Q: This site on the target asks for two kinds of chemistry at once. Its helices offer a greasy strip of alanine, valine, isoleucine and methionine, bordered by lysines, arginines and glutamates, and a strand edge lies alongside. A binder has to bury the grease without stranding the charges. The target is a DUF1617 family protein, and the binder is a 63-residue minibinder.
Target sequence: MRMKNEEVQHFANFLMTFELKGRESRMRTRFVKLLAERIELVGEEHKELLRQFARFNENGEPIVVEIQGQKAYDVPDRAAFNKEYFLLLNEDFVIEENEERKEMLLFIKDVILNCDKTFKGREALEYDRWCDIIEEIKYE
Starting binder: GNYVYSPDPFAQMLKELADLAAENGDEEAADAFKKAFKSLSNHMDGEESLYEDEDEEEDEDEN

Predicted structure:
Amino acid sequence: MRMKNEEVQHFANFLMTFELKGRESRMRTRFVKLLAERIELVGEEHKELLRQFARFNENGEPIVVEIQGQKAYDVPDRAAFNKEYFLLLNEDFVIEENEERKEMLLFIKDVILNCDKTFKGREALEYDRWCDIIEEIKYE
Amino acid sequence: GNYVYSPDPFAQMLKELADLAAENGDEEAADAFKKAFKSLSNHMDGEESLYEDEDEEEDEDEN
């Protein structure tokens, strides 16, 4: 199964809205741990991009300025930084569908496809997207 | 302006997920998100606590 890096937090938020217990709760927890690890990795790569594009002082430290009480990095080529950041956000996160994960991933597919939640507006569009993602889970 | 603000959106995402998991009673999920949040927030360029307004426990001596 795969999703964009920018989608991972929203998918995790959605999964945490289900009231689950026992084994089902444990299977969701195993899955969201994979999502937590990915969000952390993307956050680390985001910081690396900032270091790559930020201006540094003579001591080898990034120049930090304060603008209206908020700390900011001096990034001379913000357009180039934003381009790389957009590519990072659009990178695929791939969860391999091996035998070890079979029960967990089939559970995630089932709980989403068979949920009895009511969706409005943007939530309905997000639900349609989650269904598209989990329908890639085939296990045959 | 050629500035990128230093608040870490990914650390913020993880903190919000930890709070949501705790509200749902899923302590193991909450712990997983908290560990990821702490790991990401402890980056050498800027360690900040996002809990200072919630629980009166001052992480990293923010008081």
How should the outcomes be read?

A: As predictions. The structures are computed, and so are the verdicts on binding that rest on them; nothing here is measured. Each variant is compared with the current lead, which changes only when a variant beats it.

Q: Start with F33M. Phe33 is on the binder's second helix. Can a flexible, greasy methionine replace the ring?

A: The swap is expected to reduce affinity, so Phe33 stays. Phe33 sits against target Met16, Val32 and Ala36. Met33 keeps Ala36 but otherwise rests on Lys33, and nearby binder residues Asp26 and Ala29 lose their contact with Met16. The likely reason is that methionine fills this greasy patch less well than a broad aromatic ring.

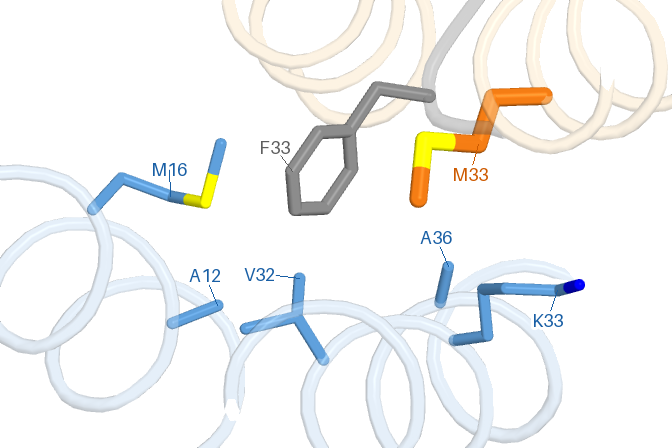
Close-up of F33M, old side chain gray and new one orange, with target Ala12, Met16, Val32, Lys33 and Ala36 in blue. Here and below, any dashes link polar atoms that lie close in one sampled model; the description keeps to bonds found in a majority of the models.

Q: Y5L is next, in the binder's first loop. Does the aromatic ring matter there?

A: By the model, hardly: the variant is about as likely to bind as the current lead, which is kept. Tyr5 lies against target Ile67, Gln70 and Ala72, whereas Leu5 makes only light contact with Gln70, Lys71 and Ala72. The ring's extra contact is apparently worth little in this loop arrangement.

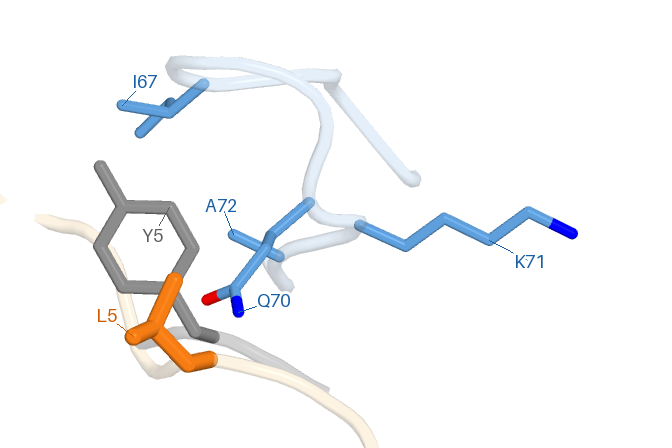
Close-up of Y5L, with target Ile67, Gln70, Lys71 and Ala72.

Q: And M13V, on the first helix, which trades a long side chain for a short, branched one?

A: It is predicted to bind about as tightly as the lead, and Met13 remains. Both side chains touch target Gln9 and Ile39, which may be why little changes. The binder's Ser6 does lose its backbone pairing with target Lys71, at no clear predicted cost.

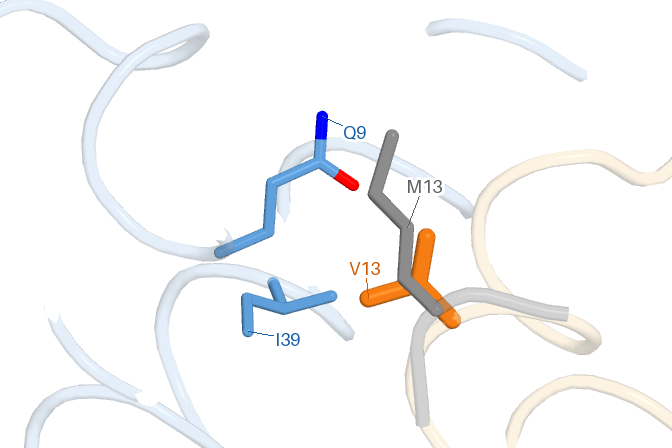
Close-up of M13V, with target Gln9 and Ile39.

Q: What about E28D at the start of helix 2? The charge stays, but the side chain is shorter.

A: No real change in affinity is expected, and Glu28 is kept. Glu28 only grazes target Thr29 and Lys33, and Asp28 grazes Thr29 alone. With so little contact to begin with, there is little to lose.

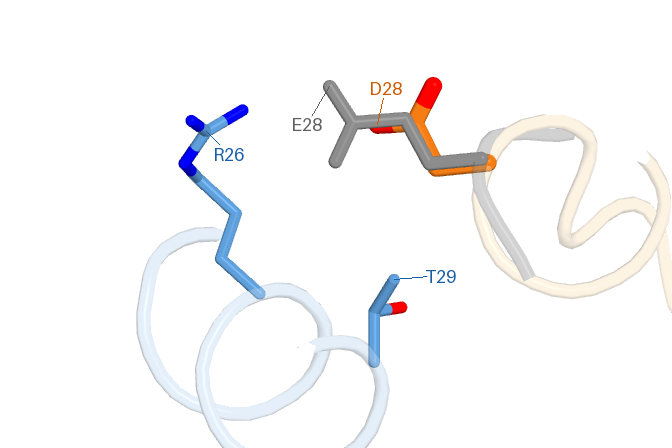
Close-up of E28D, with target Arg26 and Thr29.

Q: Now L40V, further along helix 2. Is a smaller greasy side chain enough?

A: It is computed to be unfavorable, so Leu40 stays. Leu40 covers target Gly43, Glu44 and Lys47, and its backbone hydrogen-bonds to Lys47. Val40 reaches only Glu40. The binder's Asn42 picks up a backbone bond to Lys47, but that does not rescue the prediction. Valine is probably too small to cover this surface.

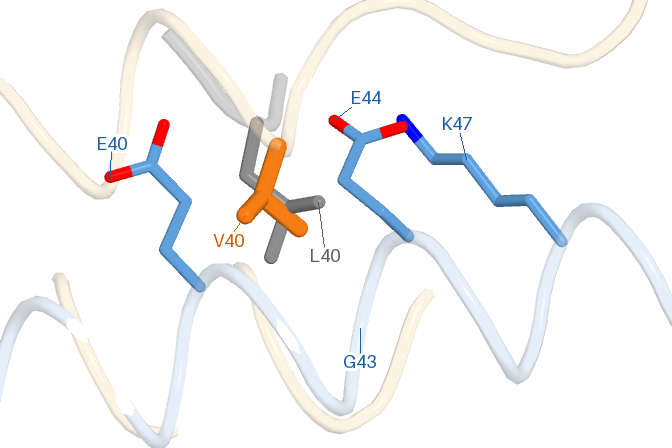
Close-up of L40V, with target Glu40, Gly43, Glu44 and Lys47.

Q: Then go the other way at the same position, with L40F?

A: This swap, too, is expected to hurt, and the lead is unchanged. Phe40 touches target Ile39 and Gly43 but gives up Glu44, Lys47 and the backbone bond. Elsewhere, the binder's Asp8 loses its salt bridge with Lys47. A bulky ring seems to disturb its surroundings, so leucine's intermediate size looks like the better match.

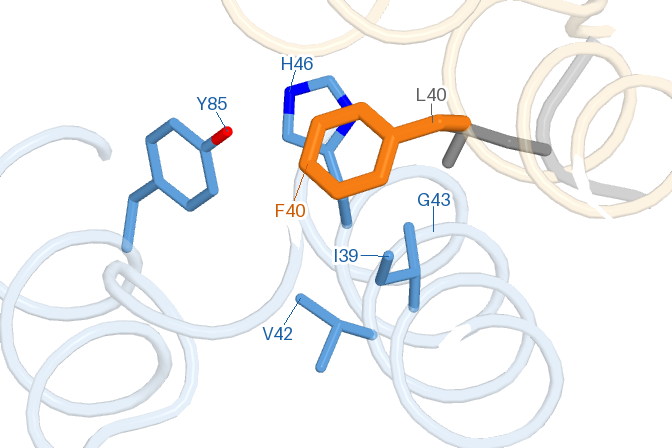
Close-up of L40F, the old binder laid onto the new pose, with target Ile39, Val42, Gly43, His46 and Tyr85.

Q: H43K puts a full positive charge near the end of helix 2. Does it find a partner?

A: It does, yet the variant is predicted to bind no more tightly or weakly than the lead, and His43 stays. His43 hydrogen-bonds to target Arg51, while Lys43 forms a salt bridge with target Glu44. One polar contact replaces another, plausibly for no net gain.

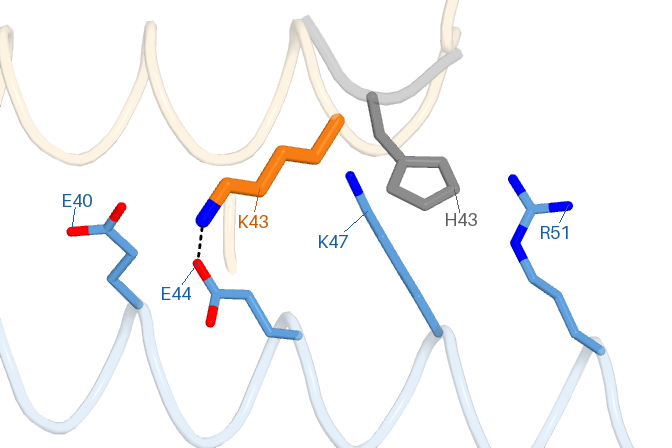
Close-up of H43K, with target Glu40, Glu44, Lys47 and Arg51.

Q: L20I, near the end of helix 1, keeps the same atoms but moves the branch. Is that harmless?

A: Not by the model, which makes the variant less likely to bind, so Leu20 is retained. Leu20 touches target Asn13 and Met16, but Ile20 keeps only Met16. The binder's Asp8 also loses its salt bridge with Lys47. Shape, rather than greasiness, is the probable issue.

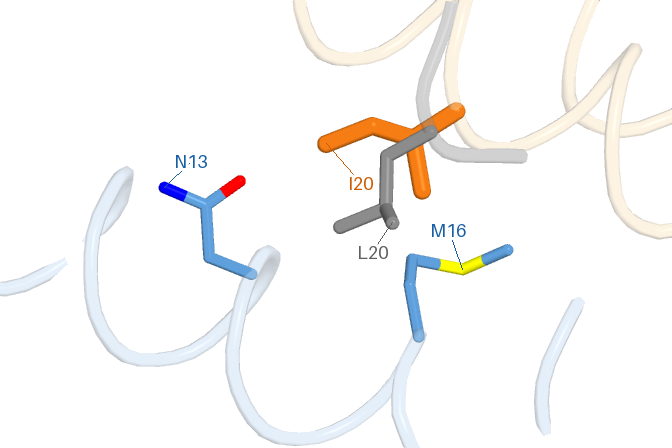
Close-up of L20I, with target Asn13 and Met16.

Q: L14F enlarges a greasy residue in the middle of helix 1. How does it fare?

A: It is predicted to bind far more weakly, and Leu14 stays. Leu14 nestles against target Ala36 and Ile39. With Phe14, the model no longer settles on a trustworthy docked arrangement, so there are no new contacts to interpret. The ring may simply be too large for the space.

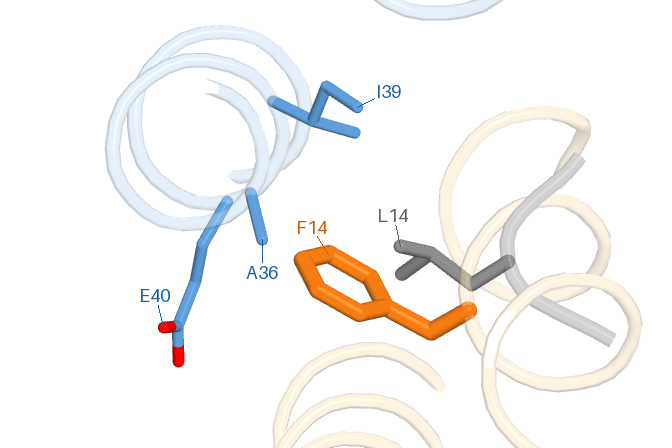
Close-up of L14F, with target Ala36, Ile39 and Glu40.

Q: Back to Phe33, this time with a charge: F33E?

A: A large loss of affinity is expected, and Phe33 is kept. The ring's partners are target Met16, Val32 and Ala36, and with Glu33 the model again finds no docking it can trust. A negative charge is a poor match for that greasy surface, which probably accounts for the result.

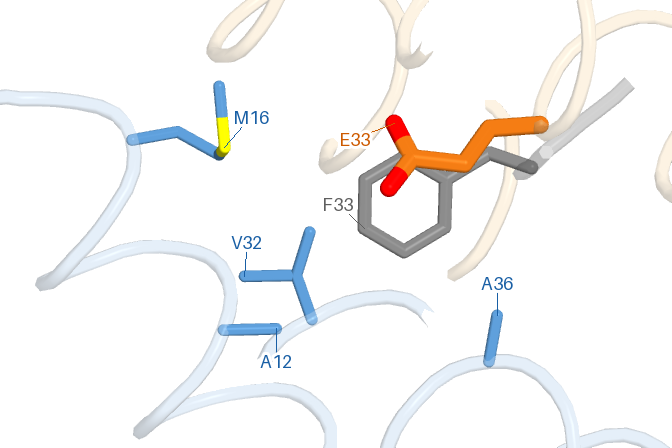
Close-up of F33E, the variant laid onto the earlier design's pose, with target Ala12, Met16, Val32 and Ala36.

Q: N2R adds a long, charged side chain close to the binder's start. Help or harm?

A: Neither, by the model: affinity is expected to hold steady, and Asn2 remains. Asn2 pairs backbone to backbone with target Val75, and its side chain bonds to the backbone of Pro76. Arg2 keeps the Val75 pairing and gains a salt bridge with target Asp74, but it also sits near the like charge of target Arg55. Those two effects may offset each other.

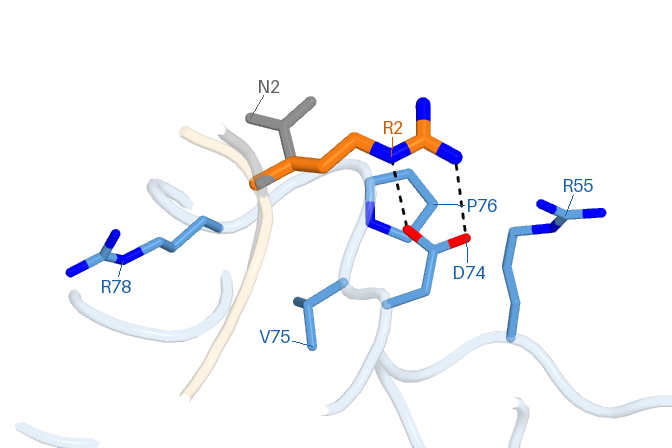
Close-up of N2R, with target Arg55, Asp74, Val75, Pro76 and Arg78.

Q: A32V is a small enlargement on helix 2, right beside Phe33. What does it do?

A: It is expected to enhance affinity, so A32V is carried forward and the current lead now has Val32. Both Ala32 and Val32 rest on target Lys33, and no new contact appears; two minor ones elsewhere disappear. The contacts therefore don't really explain the gain, though valine's larger greasy surface may cover the lysine's carbon chain better.

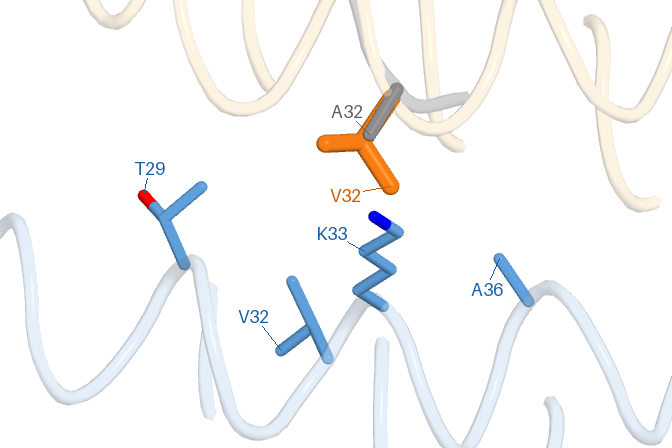
Close-up of A32V, with target Thr29, Val32, Lys33 and Ala36.

Q: With Val32 in place, F33A removes nearly all of the neighboring side chain. Can the design cope?

A: Hardly: the swap is predicted to weaken binding greatly, and Phe33 stays. Ala33 has no lasting contact with the target, so Met16, Val32 and Ala36 lose their partner. The binder's Asp26 also drops its salt bridge with target Arg28. The lost greasy bulk is the simplest explanation.

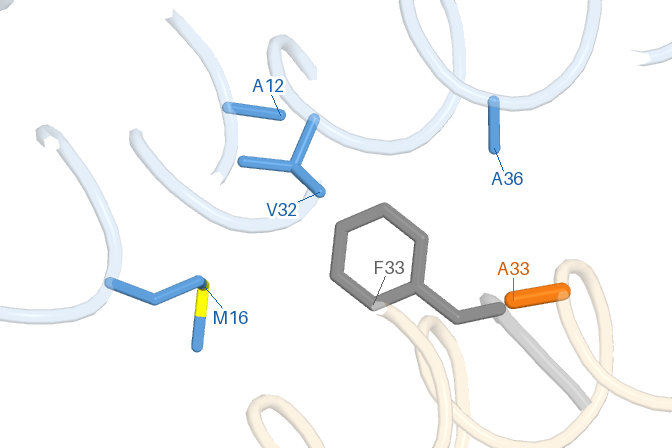
Close-up of F33A, with target Ala12, Met16, Val32 and Ala36.

Q: V4P places a rigid residue in the first loop, where Val4 pairs with the target's strand. Does that pairing matter?

A: Losing it does not count against the variant, which is computed to be favorable. V4P joins A32V in the current lead. Val4 touches target Leu50, Val75 and Phe81 and pairs through its backbone with Tyr73. Pro4 instead lies on Tyr85, with a backbone hydrogen bond to His46, while the binder's Tyr5 now reaches Arg78. Proline's stiffness may favor this rearranged loop.

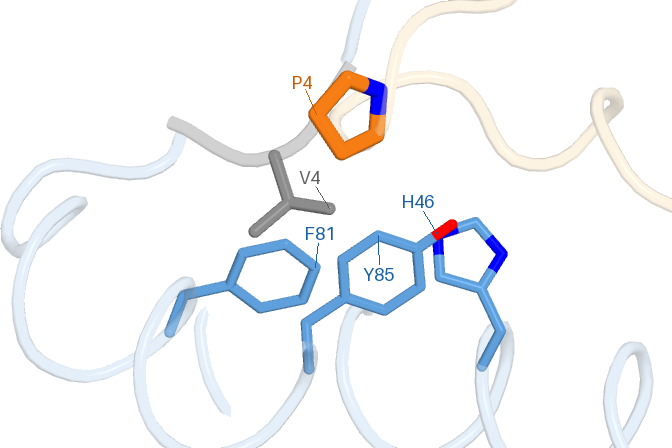
Close-up of V4P, the old binder laid onto the new pose, with target His46, Phe81 and Tyr85.

Q: S49A sits in the loop after helix 2. Does losing a hydroxyl there register?

A: Affinity is predicted to stay about the same, and Ser49 is kept. Neither Ser49 nor Ala49 has a steady contact with the target, which fits the flat result.

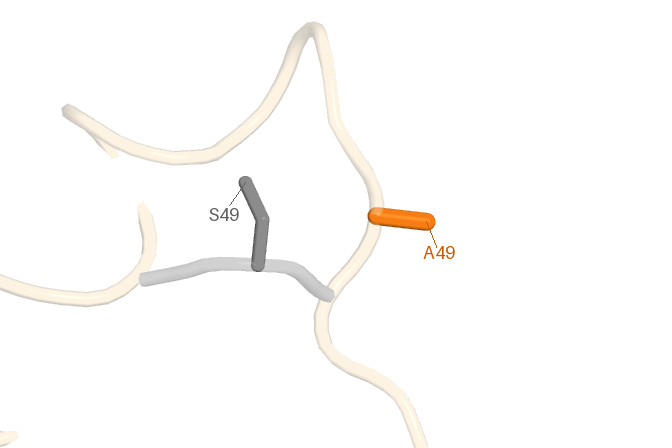
Close-up of S49A, the old binder laid onto the new pose, with no target residue near enough to be drawn.

Q: P7L swaps a rigid residue for a flexible, greasy one just before helix 1. Is it an improvement?

A: No, it is predicted to bind more weakly, so Pro7 stays. Pro7 touches target Lys47, Leu50 and Tyr73. Leu7 keeps Tyr73 but shifts to Lys71 and Ala72. Greasy contact survives, so the loss may come from giving up proline's rigidity.

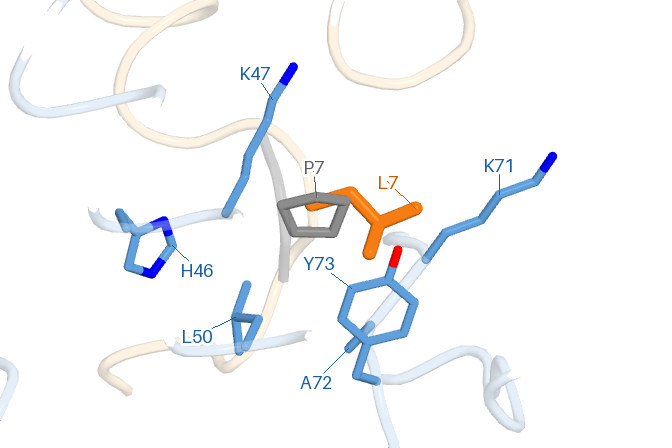
Close-up of P7L, with target His46, Lys47, Leu50, Lys71, Ala72 and Tyr73.

Q: Does E28D behave differently now that Val32 and Pro4 are present?

A: It is again expected to make no real difference, and Glu28 remains. Glu28 brushes target Arg26 and Thr29; Asp28 brushes only Thr29. The acid is still peripheral.

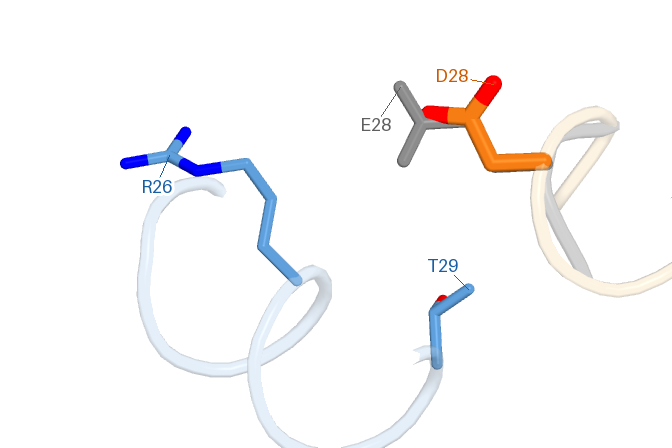
Close-up of E28D in the lead carrying A32V/V4P, with target Arg26 and Thr29.

Q: And H43K, retried in the same setting?

A: It is about as likely to bind as the lead, by the model, and His43 stays. His43 rests on target Glu44, while Lys43 forms salt bridges with both Glu40 and Glu44. Even two charge pairs bring no predicted gain, perhaps because they lie at a water-exposed edge.

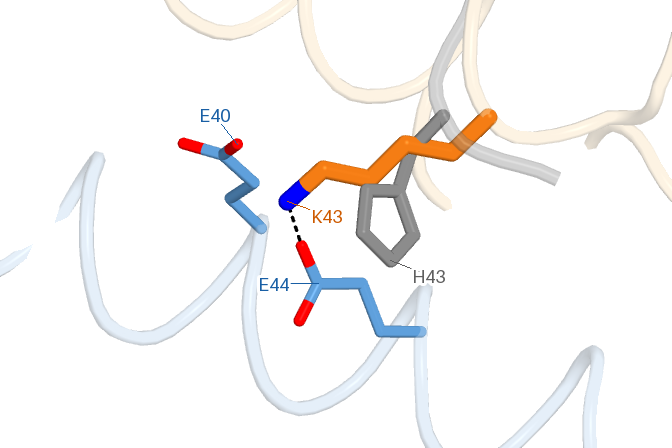
Close-up of H43K in the lead carrying A32V/V4P, with target Glu40 and Glu44.

Q: Which design stands as the overall best?

A: The one carrying A32V/V4P, which is predicted to bind more tightly than the start.
Final binder: GNYPYSPDPFAQMLKELADLAAENGDEEAADVFKKAFKSLSNHMDGEESLYEDEDEEEDEDEN

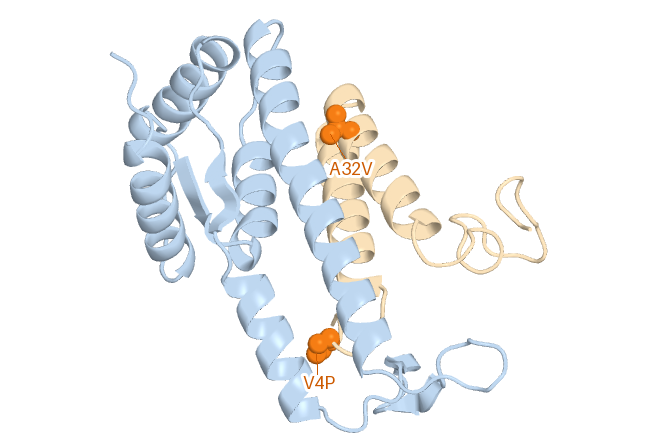
The whole final complex, target pale blue and binder pale orange, with the side chains that differ from the start as orange spheres.

Q: So what does this target want from a binder?

A: The predictions favor a greasy core of well-chosen sizes. Position 33 wants phenylalanine against target Met16, Val32 and Ala36: methionine is expected to hurt, and alanine or glutamate to hurt badly. Positions 14, 20 and 40 want leucine. Phenylalanine fails at 14 and 40, valine is too little at 40, and isoleucine is the wrong shape at 20.

At position 32, valine is favored over alanine beside target Lys33, though the contacts leave the reason uncertain. In the first loop, proline is favored at positions 4 and 7, and in the final model Tyr5 takes over the backbone pairing with target Tyr73. Y5L looks neutral, but only before that rearrangement, so it is no guide to Tyr5's present role.

Positions 2, 13, 28, 43 and 49 tolerate the swaps tried. New salt bridges at 2 and 43 bring no predicted benefit, so adding charge at the rim is not a dependable route to affinity. What to avoid is clearer: charge or missing bulk at position 33, and oversized rings at 14 and 40.